How does a small helical protein hold a surface that is greasy in one place and charged in the next? The target is a nucleotidyltransferase domain-containing protein from Bacteroidota, and the sequence here may be only one domain of it. Its site offers a hydrophobic patch around Leu126, Gly125 and Ala128, exposed aromatic rings such as Tyr100 and Tyr133, and charges at Arg115, Asp130 and Arg131. A binder has to bury the first kind of surface without stranding the last.

Target sequence: MLHFNSRGLLVPNQNIKSSKEEFYEQFVQMISSEMRNDLFIKFKQYSEDLAKQTKIMNPLQWIDGSFTTKELHPNDIDLVTFIPYDIVDKLGNNLNPYKYPESIENYGLDGYIVRVYPQGHDSYGLYAGDRSYWMDHFTKTKISRRGKKFPKGFLEIGTETYQTKNEQF

The starting binder is a three-helix miniprotein of 77 residues. Helix 1 runs along target residues Gln14, Ser132, Tyr133 and Met135. Helix 2 places Phe33, Gln34 and Asp38 near Leu126, Asp130 and Arg115. Helix 3 sets Leu54 and Ile57 against the Gly125 to Ala128 stretch.

Starting binder: MSLESERKVGRMVGKLLKAYRKLNKKFKHDPTFQDVHDASTGDEEVKKAMKEILELIAEVAEEEEEEEEEEEEEEEQ

The predicted pose of the binder on its target:
Amino acid sequence: MLHFNSRGLLVPNQNIKSSKEEFYEQFVQMISSEMRNDLFIKFKQYSEDLAKQTKIMNPLQWIDGSFTTKELHPNDIDLVTFIPYDIVDKLGNNLNPYKYPESIENYGLDGYIVRVYPQGHDSYGLYAGDRSYWMDHFTKTKISRRGKKFPKGFLEIGTETYQTKNEQF
Amino acid sequence: MSLESERKVGRMVGKLLKAYRKLNKKFKHDPTFQDVHDASTGDEEVKKAMKEILELIAEVAEEEEEEEEEEEEEEEQ
Repeated sequence: MLHFNSRGLLVPNQNIKSSKEEFYEQFVQMISSEMRNDLFIKFKQYSEDLAKQTKIMNPLQWIDGSFTTKELHPNDIDLVTFIPYDIVDKLGNNLNPYKYPESIENYGLDGYIVRVYPQGHDSYGLYAGDRSYWMDHFTKTKISRRGKKFPKGFLEIGTETYQTKNEQF
Repeated sequence: MSLESERKVGRMVGKLLKAYRKLNKKFKHDPTFQDVHDASTGDEEVKKAMKEILELIAEVAEEEEEEEEEEEEEEEQ
């Protein structure tokens, strides 16, 4: 169950684990508008095409933008998809249609790809830097007319890129 | 990494990316931290900033391990 503060922002102020079903339920069914239906269709097309190309059926995704608020007529979905580094490297420029600003022309979304390295890899710090950037960016609003940014949460769906120790068998 | 530490690192990366975009218009997409790393092999100022961020990431991970050990010891009392 998702929780919102009095400003219509997700809480708590972090990545909030959810499902694709809860995402549709809470942001398309519960807050119904033509704009929300249209944006969700674009999200599905983006995610389906990306899954086919990467062969990752349920990649970890972070979802933000005005869509993940109580706004009746949101402007955008900001979508970060986490993909294993070797798959990103193999696909190269074939991933460009999924990256802002080309993702707007191709899918109508502010899309981003984060290249993921497993813990212990020499390049893990590069992944940690990109992950940290999105954590900071997605946990605060844009600056208001009064010059303030407010803390907020954002949605996390999909499956972790590499299993944690607690999930290994 | 704690949320607080991750945001501190995130702010540093954000400042680097914002500065890099203003000075370099050749990217088709907004550059990532990894894009700047890959593009910066000859730019010593960028390499220094990247090194500082990577060192902070490592330092934060080390400090959090020490804090977890101290908390476990207090709980055992």

Every structure and every verdict on binding below comes from computation; nothing has been measured in a laboratory. Each variant is compared with the working design, meaning the best one so far.

Q: Is the variant with Gly14 to Ala and Leu17 to Lys, both in helix 1, a predicted improvement over the starting design?

A: Yes, a predicted improvement, and both substitutions enter the working design. Gly14 only grazes the target's Tyr133, while Ala14 sits firmly against it. Residue 17 touches the same ring as Leu and as Lys. Perhaps the added methyl group of Ala fills space beside the tyrosine, but the two changes come together, so neither earns the credit alone.

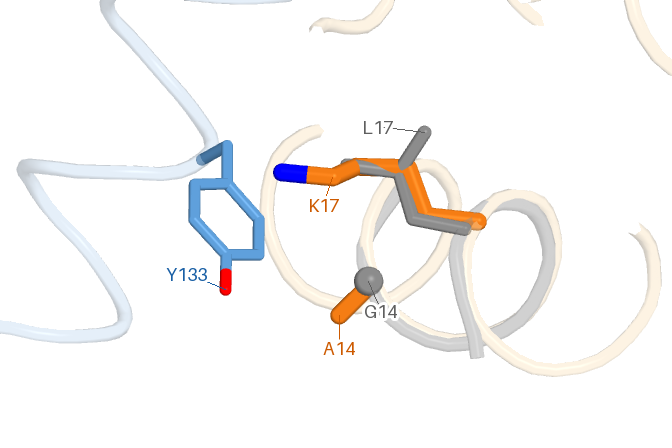
Gly14 to Ala and Leu17 to Lys beside target Tyr133, with the old side chains gray, the new ones orange and the target's residues blue. The close-ups each come from a single predicted structure, whose polar contacts are dashed; a bond that most other predictions lack is treated as absent in the text.

Q: Is Phe33 to Tyr, in helix 2, harmful or helpful to predicted binding?

A: Harmful, apparently, and by a large margin; Phe33 stays. Phe33 lies against the target's Leu126, Gly129 and Asp130, and its backbone hydrogen-bonds to Asp130. Tyr33 keeps that backbone bond but loses the side-chain contact with Asp130, and the binder's Leu54 lets go of Leu126. The likely problem is the extra hydroxyl, a polar group in a largely greasy spot.

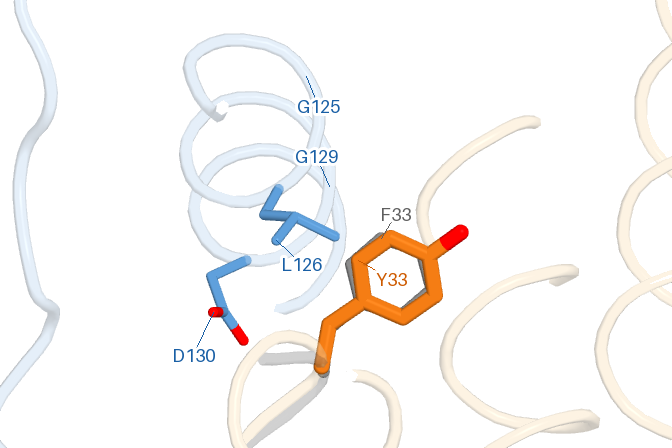
Phe33 to Tyr near target residues Gly125, Leu126, Gly129 and Asp130.

Q: Do Arg11 to Tyr, Gln34 to Ile and His37 to Lys together strengthen the modelled binding?

A: No, predicted binding gets much weaker, and the working design is unchanged. Gln34 hydrogen-bonds to the target's Arg115 and Asp130 through its side chain, and to Asp130 through its backbone as well. Ile34 keeps only contact with Arg115 and Leu126. Lys37 still touches Leu126, and residue 11 stays at the fringe, near Asp136 and Lys140. A greasy Ile cannot replace the polar side-chain bonds, which may explain much of the loss, though the variant doesn't separate the three changes.

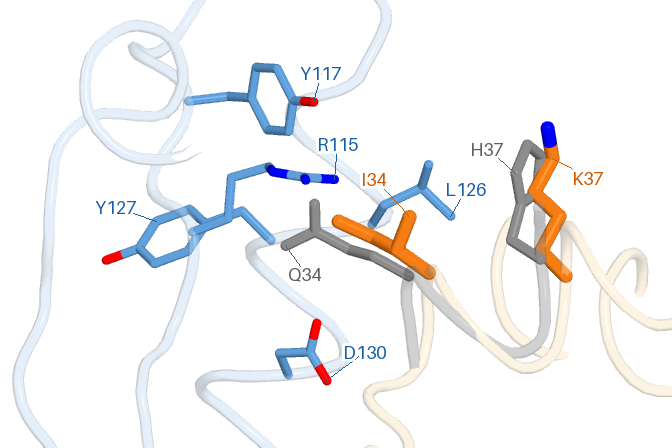
Gln34 to Ile and His37 to Lys near target residues Arg115, Tyr117, Leu126, Tyr127 and Asp130.

Q: Assess whether the variant with Gln34 to His, Ala39 to Ser and Ala61 to Val is likely to gain or lose affinity for the target.

A: Likely to gain affinity, by this prediction, and all three substitutions are carried forward. His34 hydrogen-bonds to the target's Arg115 and Tyr117, rests against both and Leu126, and keeps the backbone bond to Asp130. Ser39 has no steady contact, and Val61 just brushes Gln119 and Tyr124. Histidine is both aromatic and polar, which may suit this mixed pocket, but the gain belongs to the set.

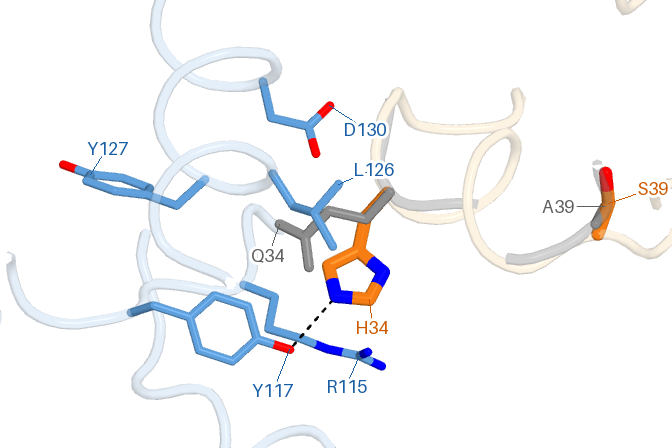
Gln34 to His and Ala39 to Ser near target residues Arg115, Tyr117, Leu126, Tyr127 and Asp130.

Q: Does Arg7 to Leu, in helix 1, weaken predicted binding?

A: Yes, it does, and severely; Arg7 is kept. The Arg7 side chain hydrogen-bonds to the backbone of the target's Asn13 and also to Thr139. Leu7 has no polar group to make either bond, and the model doesn't place it reliably. The lost bonds may contribute, but they don't clearly account for so large a drop.

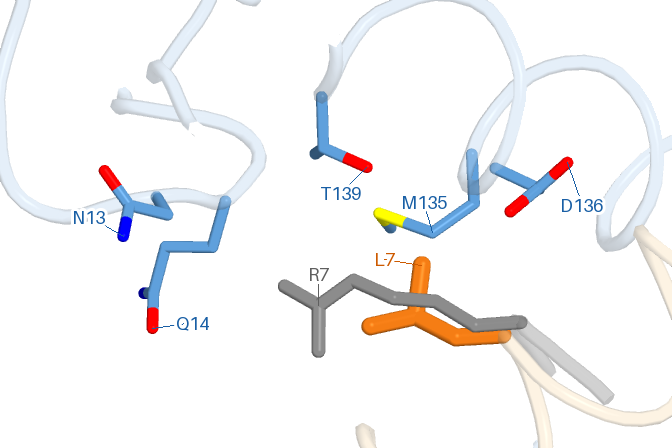
Arg7 to Leu near target residues Asn13, Gln14, Met135, Asp136 and Thr139.

Q: Is the His29 to Gly variant, changed in the loop before helix 2, a predicted improvement over the working design?

A: Yes, a predicted improvement, and Gly29 joins the working design. His29 touches the target's Asn96, Lys99 and Glu102 and hydrogen-bonds to Glu102, whereas Gly29 merely skims Tyr100 and Pro101. Next door, the binder's Asp30 gives up a backbone bond to Tyr100 and settles against Tyr112. Contacts are lost on balance, so the gain is not obvious from them; one possibility is that small, flexible glycine lets the loop sit more easily.

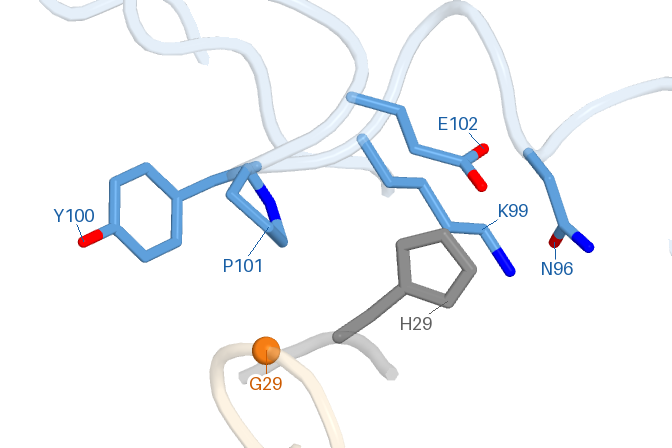
His29 to Gly near target residues Asn96, Lys99, Tyr100, Pro101 and Glu102.

Q: Is the pairing of Arg7 to Leu with Lys47 to Leu harmful or helpful?

A: Neither, apparently: predicted binding is about level, and the working design stands. Leu7 loses the bond to the backbone of Asn13 but now lies against the target's Met135 and Asp136. Residue 47, in helix 3, has no steady contact either way. Greasy contact with Met135 may offset the lost bond. Why Leu7 is tolerated here, after failing alone in an earlier background, the contacts don't settle.

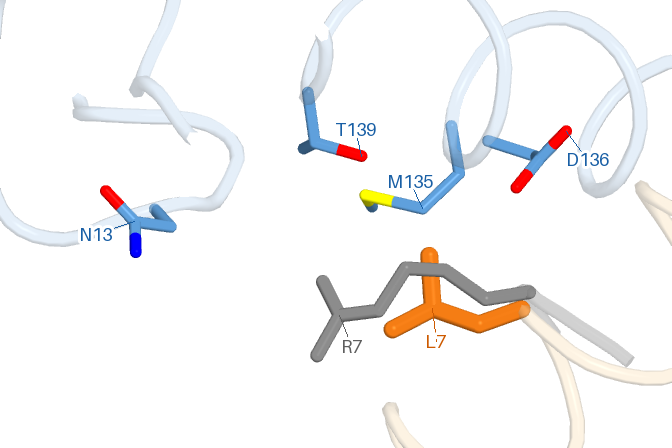
Arg7 to Leu, from the variant that also carries Lys47 to Leu, near target residues Asn13, Met135, Asp136 and Thr139.

Q: Do Arg7 to Leu, Gly29 to Lys and Asp30 to Gly together strengthen the modelled binding?

A: No, predicted binding gets far weaker, and none of the three is kept. Leu7 again trades the Asn13 bond for Met135 and Asp136. Lys29 gains contact with the target's Tyr100 and Pro101, but Gly30 has no side chain to hold against Tyr112 as Asp30 does. That missing contact may matter, though the blame can't be divided from this variant.

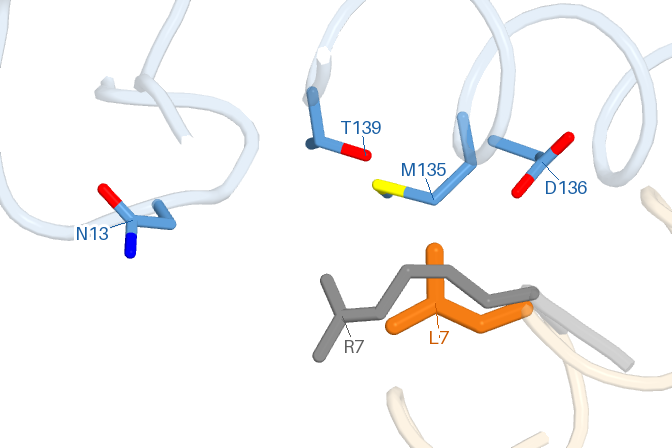
Arg7 to Leu, from the variant that also changes Gly29 and Asp30, near target residues Asn13, Met135, Asp136 and Thr139.

Q: Assess whether the variant with Arg7 to Leu, Lys17 to Gly and Phe33 to Trp is likely to gain or lose affinity.

A: Likely to lose affinity, and heavily, by this prediction; the working design is unchanged. Lys17 rests against the target's Tyr133, and Phe33 against Leu126, Gly129 and Asp130. In the variant, none of the three new residues is placed dependably. Trp is bulkier than Phe and may not fit the same space, but the changes can't be told apart.

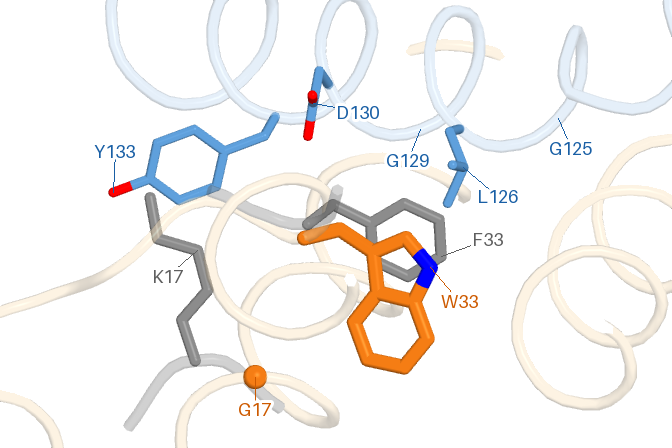
Phe33 to Trp and Lys17 to Gly near target residues Gly125, Leu126, Gly129, Asp130 and Tyr133.

Q: Does Glu65 to Asn, in helix 3, weaken predicted binding?

A: No, predicted binding looks unaffected, and Glu65 remains. Glu65 hydrogen-bonds to the target's Gln119, and so does Asn65. Gln119 is uncharged, so a neutral polar partner plausibly serves as well as a charged one.

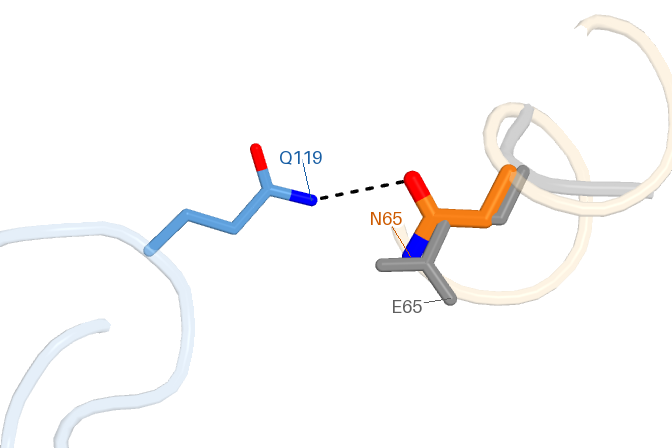
Glu65 to Asn near target residue Gln119.

Q: Is the Glu6 to Gln variant, changed in helix 1, a predicted improvement over the working design?

A: No, it's predicted to be on par, so Glu6 stays. Glu6 forms a salt bridge with the target's Arg131 and rests against Ser132 and Met135. Gln6 loses the charge, and with it the salt bridge, but keeps both neighbours. The retained contacts may carry most of this residue's value.

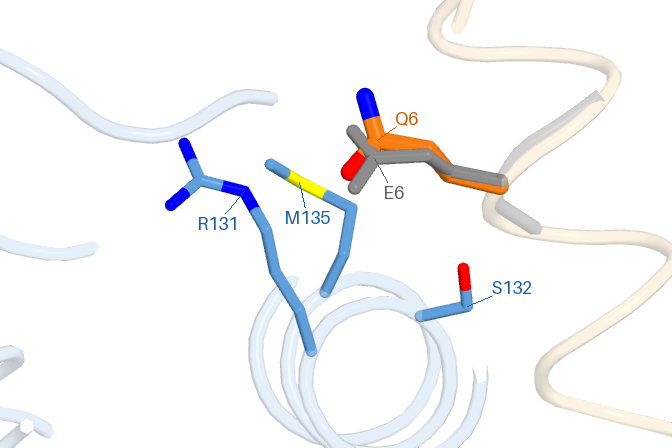
Glu6 to Gln near target residues Arg131, Ser132 and Met135.

Q: Is the loop pair Gly29 to Lys and Asp30 to Gly harmful or helpful?

A: Harmful, apparently, with a large predicted loss, so the loop keeps Gly29 and Asp30. Lys29 again lies on the target's Tyr100 and Pro101, and Gly30 again leaves Tyr112. Arg7, unchanged here, even gains a hydrogen bond to Asn13. The pair is therefore damaging without any change at residue 7; the loss of Asp30's side chain is a plausible part of it.

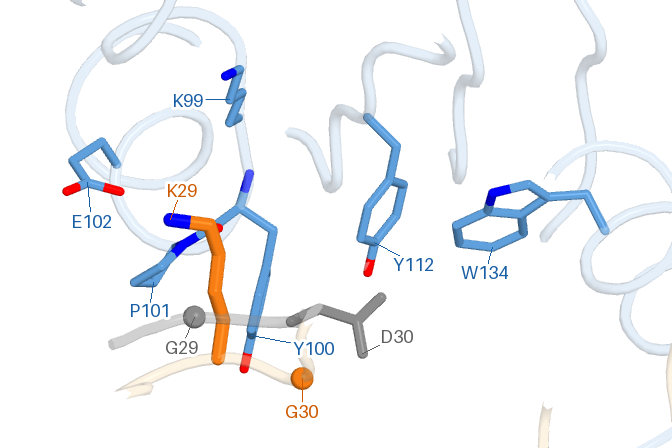
Gly29 to Lys and Asp30 to Gly near target residues Lys99, Tyr100, Pro101, Glu102, Tyr112 and Trp134.

Q: Do Glu6 to Asp, Leu54 to Gln and Ile57 to Phe together strengthen the modelled binding?

A: No, predicted binding gets much weaker, and none is adopted. Asp6 swaps the salt bridge with the target's Arg131 for a hydrogen bond to Ser132. Gln54 leaves Gly125 and only skims Leu126; Phe57 keeps Ala128 but loses Gly125. Phe33 also loses Asp130, while Arg11 gains a salt bridge with Asp136. Polar Gln is a poor match for a greasy patch, a likely contributor that this variant cannot isolate.

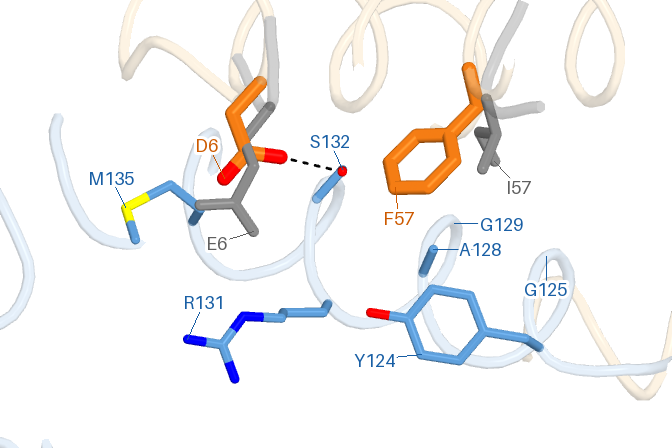
Glu6 to Asp and Ile57 to Phe near target residues Tyr124, Gly125, Ala128, Gly129, Arg131, Ser132 and Met135.

Q: Assess whether the variant with Lys15 to Arg and Gly42 to Lys is likely to gain or lose affinity.

A: Likely neither; predicted affinity roughly holds, and the working design is unchanged. Residue 15 in helix 1 and residue 42 in a loop have no steady contact with the target before or after. With Lys to Arg also preserving charge, little change is unsurprising.

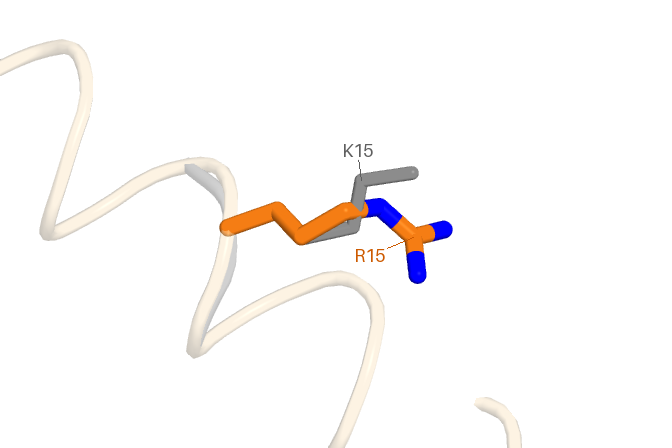
Lys15 to Arg, with no target residue close enough to be drawn.

Q: Does pairing Gly29 to Lys with Glu66 to Ala weaken predicted binding?

A: Yes, it does, plainly, so Gly29 and Glu66 stay. Lys29 now only skims the target's Asn96 and Glu102, and Asp30 loses Tyr112 although it is itself unchanged. Residue 66 touches nothing steadily in either form. The longer side chain may disturb the loop, but the pair leaves that unproven.

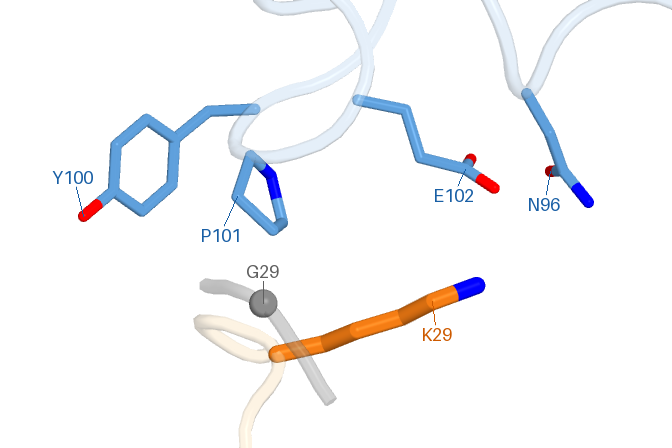
Gly29 to Lys near target residues Asn96, Tyr100, Pro101 and Glu102.

Q: Is the Thr32 to Ile variant, changed just before Phe33, a predicted improvement over the working design?

A: No, it's a large step backward in the prediction, and Thr32 is kept. Thr32 lightly meets the target's Ile113 and Asp130; Ile32 presses on Asp130 instead. More contact does not mean better contact: a greasy side chain against a charged one is a plausible mismatch.

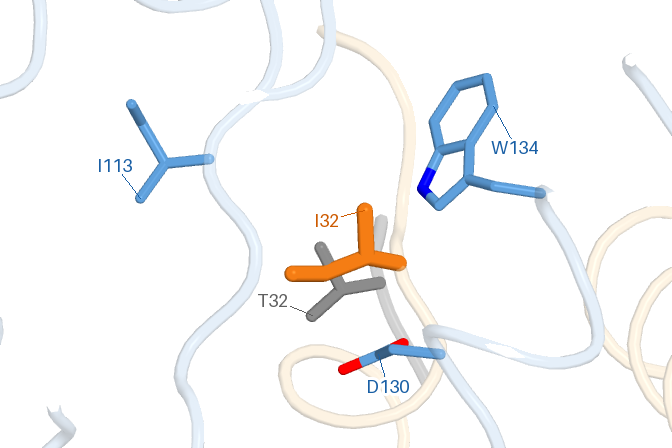
Thr32 to Ile near target residues Ile113, Asp130 and Trp134.

The best design is therefore the one with Ala14, Lys17, Gly29, His34, Ser39 and Val61. It is predicted to bind far better than the starting binder.

Best design: MSLESERKVGRMVAKLKKAYRKLNKKFKGDPTFHDVHDSSTGDEEVKKAMKEILELIAEVVEEEEEEEEEEEEEEEQ

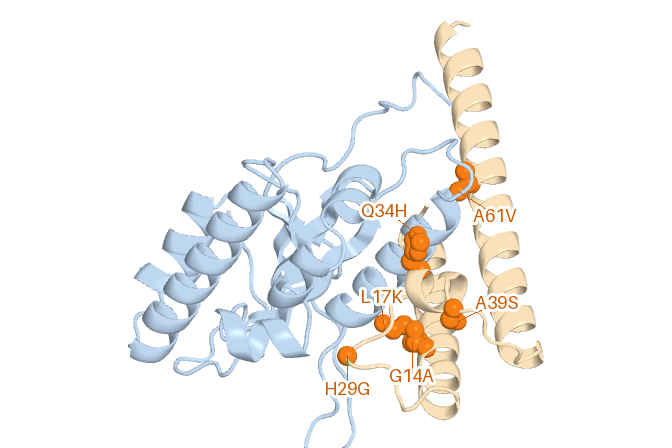
The whole complex, with the target pale blue, the binder pale orange and the side chains that differ from the start shown as orange spheres.

What does this target want from a binder? The predictions favor a greasy, unadorned aromatic at position 33, against Leu126 and Gly129: Tyr alone is costly, and Trp fails in company with other changes. At 34 they favor a side chain that can hydrogen-bond around Arg115, with His the best seen and Ile part of a poor set. Leu54 and Ile57 look worth keeping greasy, though they were changed only together with residue 6.

In the loop, small Gly29 beside Asp30 is favored; both variants with Lys29 lose ground, each with a second change. Position 32 is better polar than greasy. Along helix 1, Ala14 and Lys17 suit Tyr133 as a pair. Glu6 tolerates Gln, Glu65 tolerates Asn, and Arg7 gives mixed results, so it is safest left alone. Above all, avoid putting polar groups into the Leu126 patch or greasy ones against Asp130, and don't judge a substitution by how much it touches.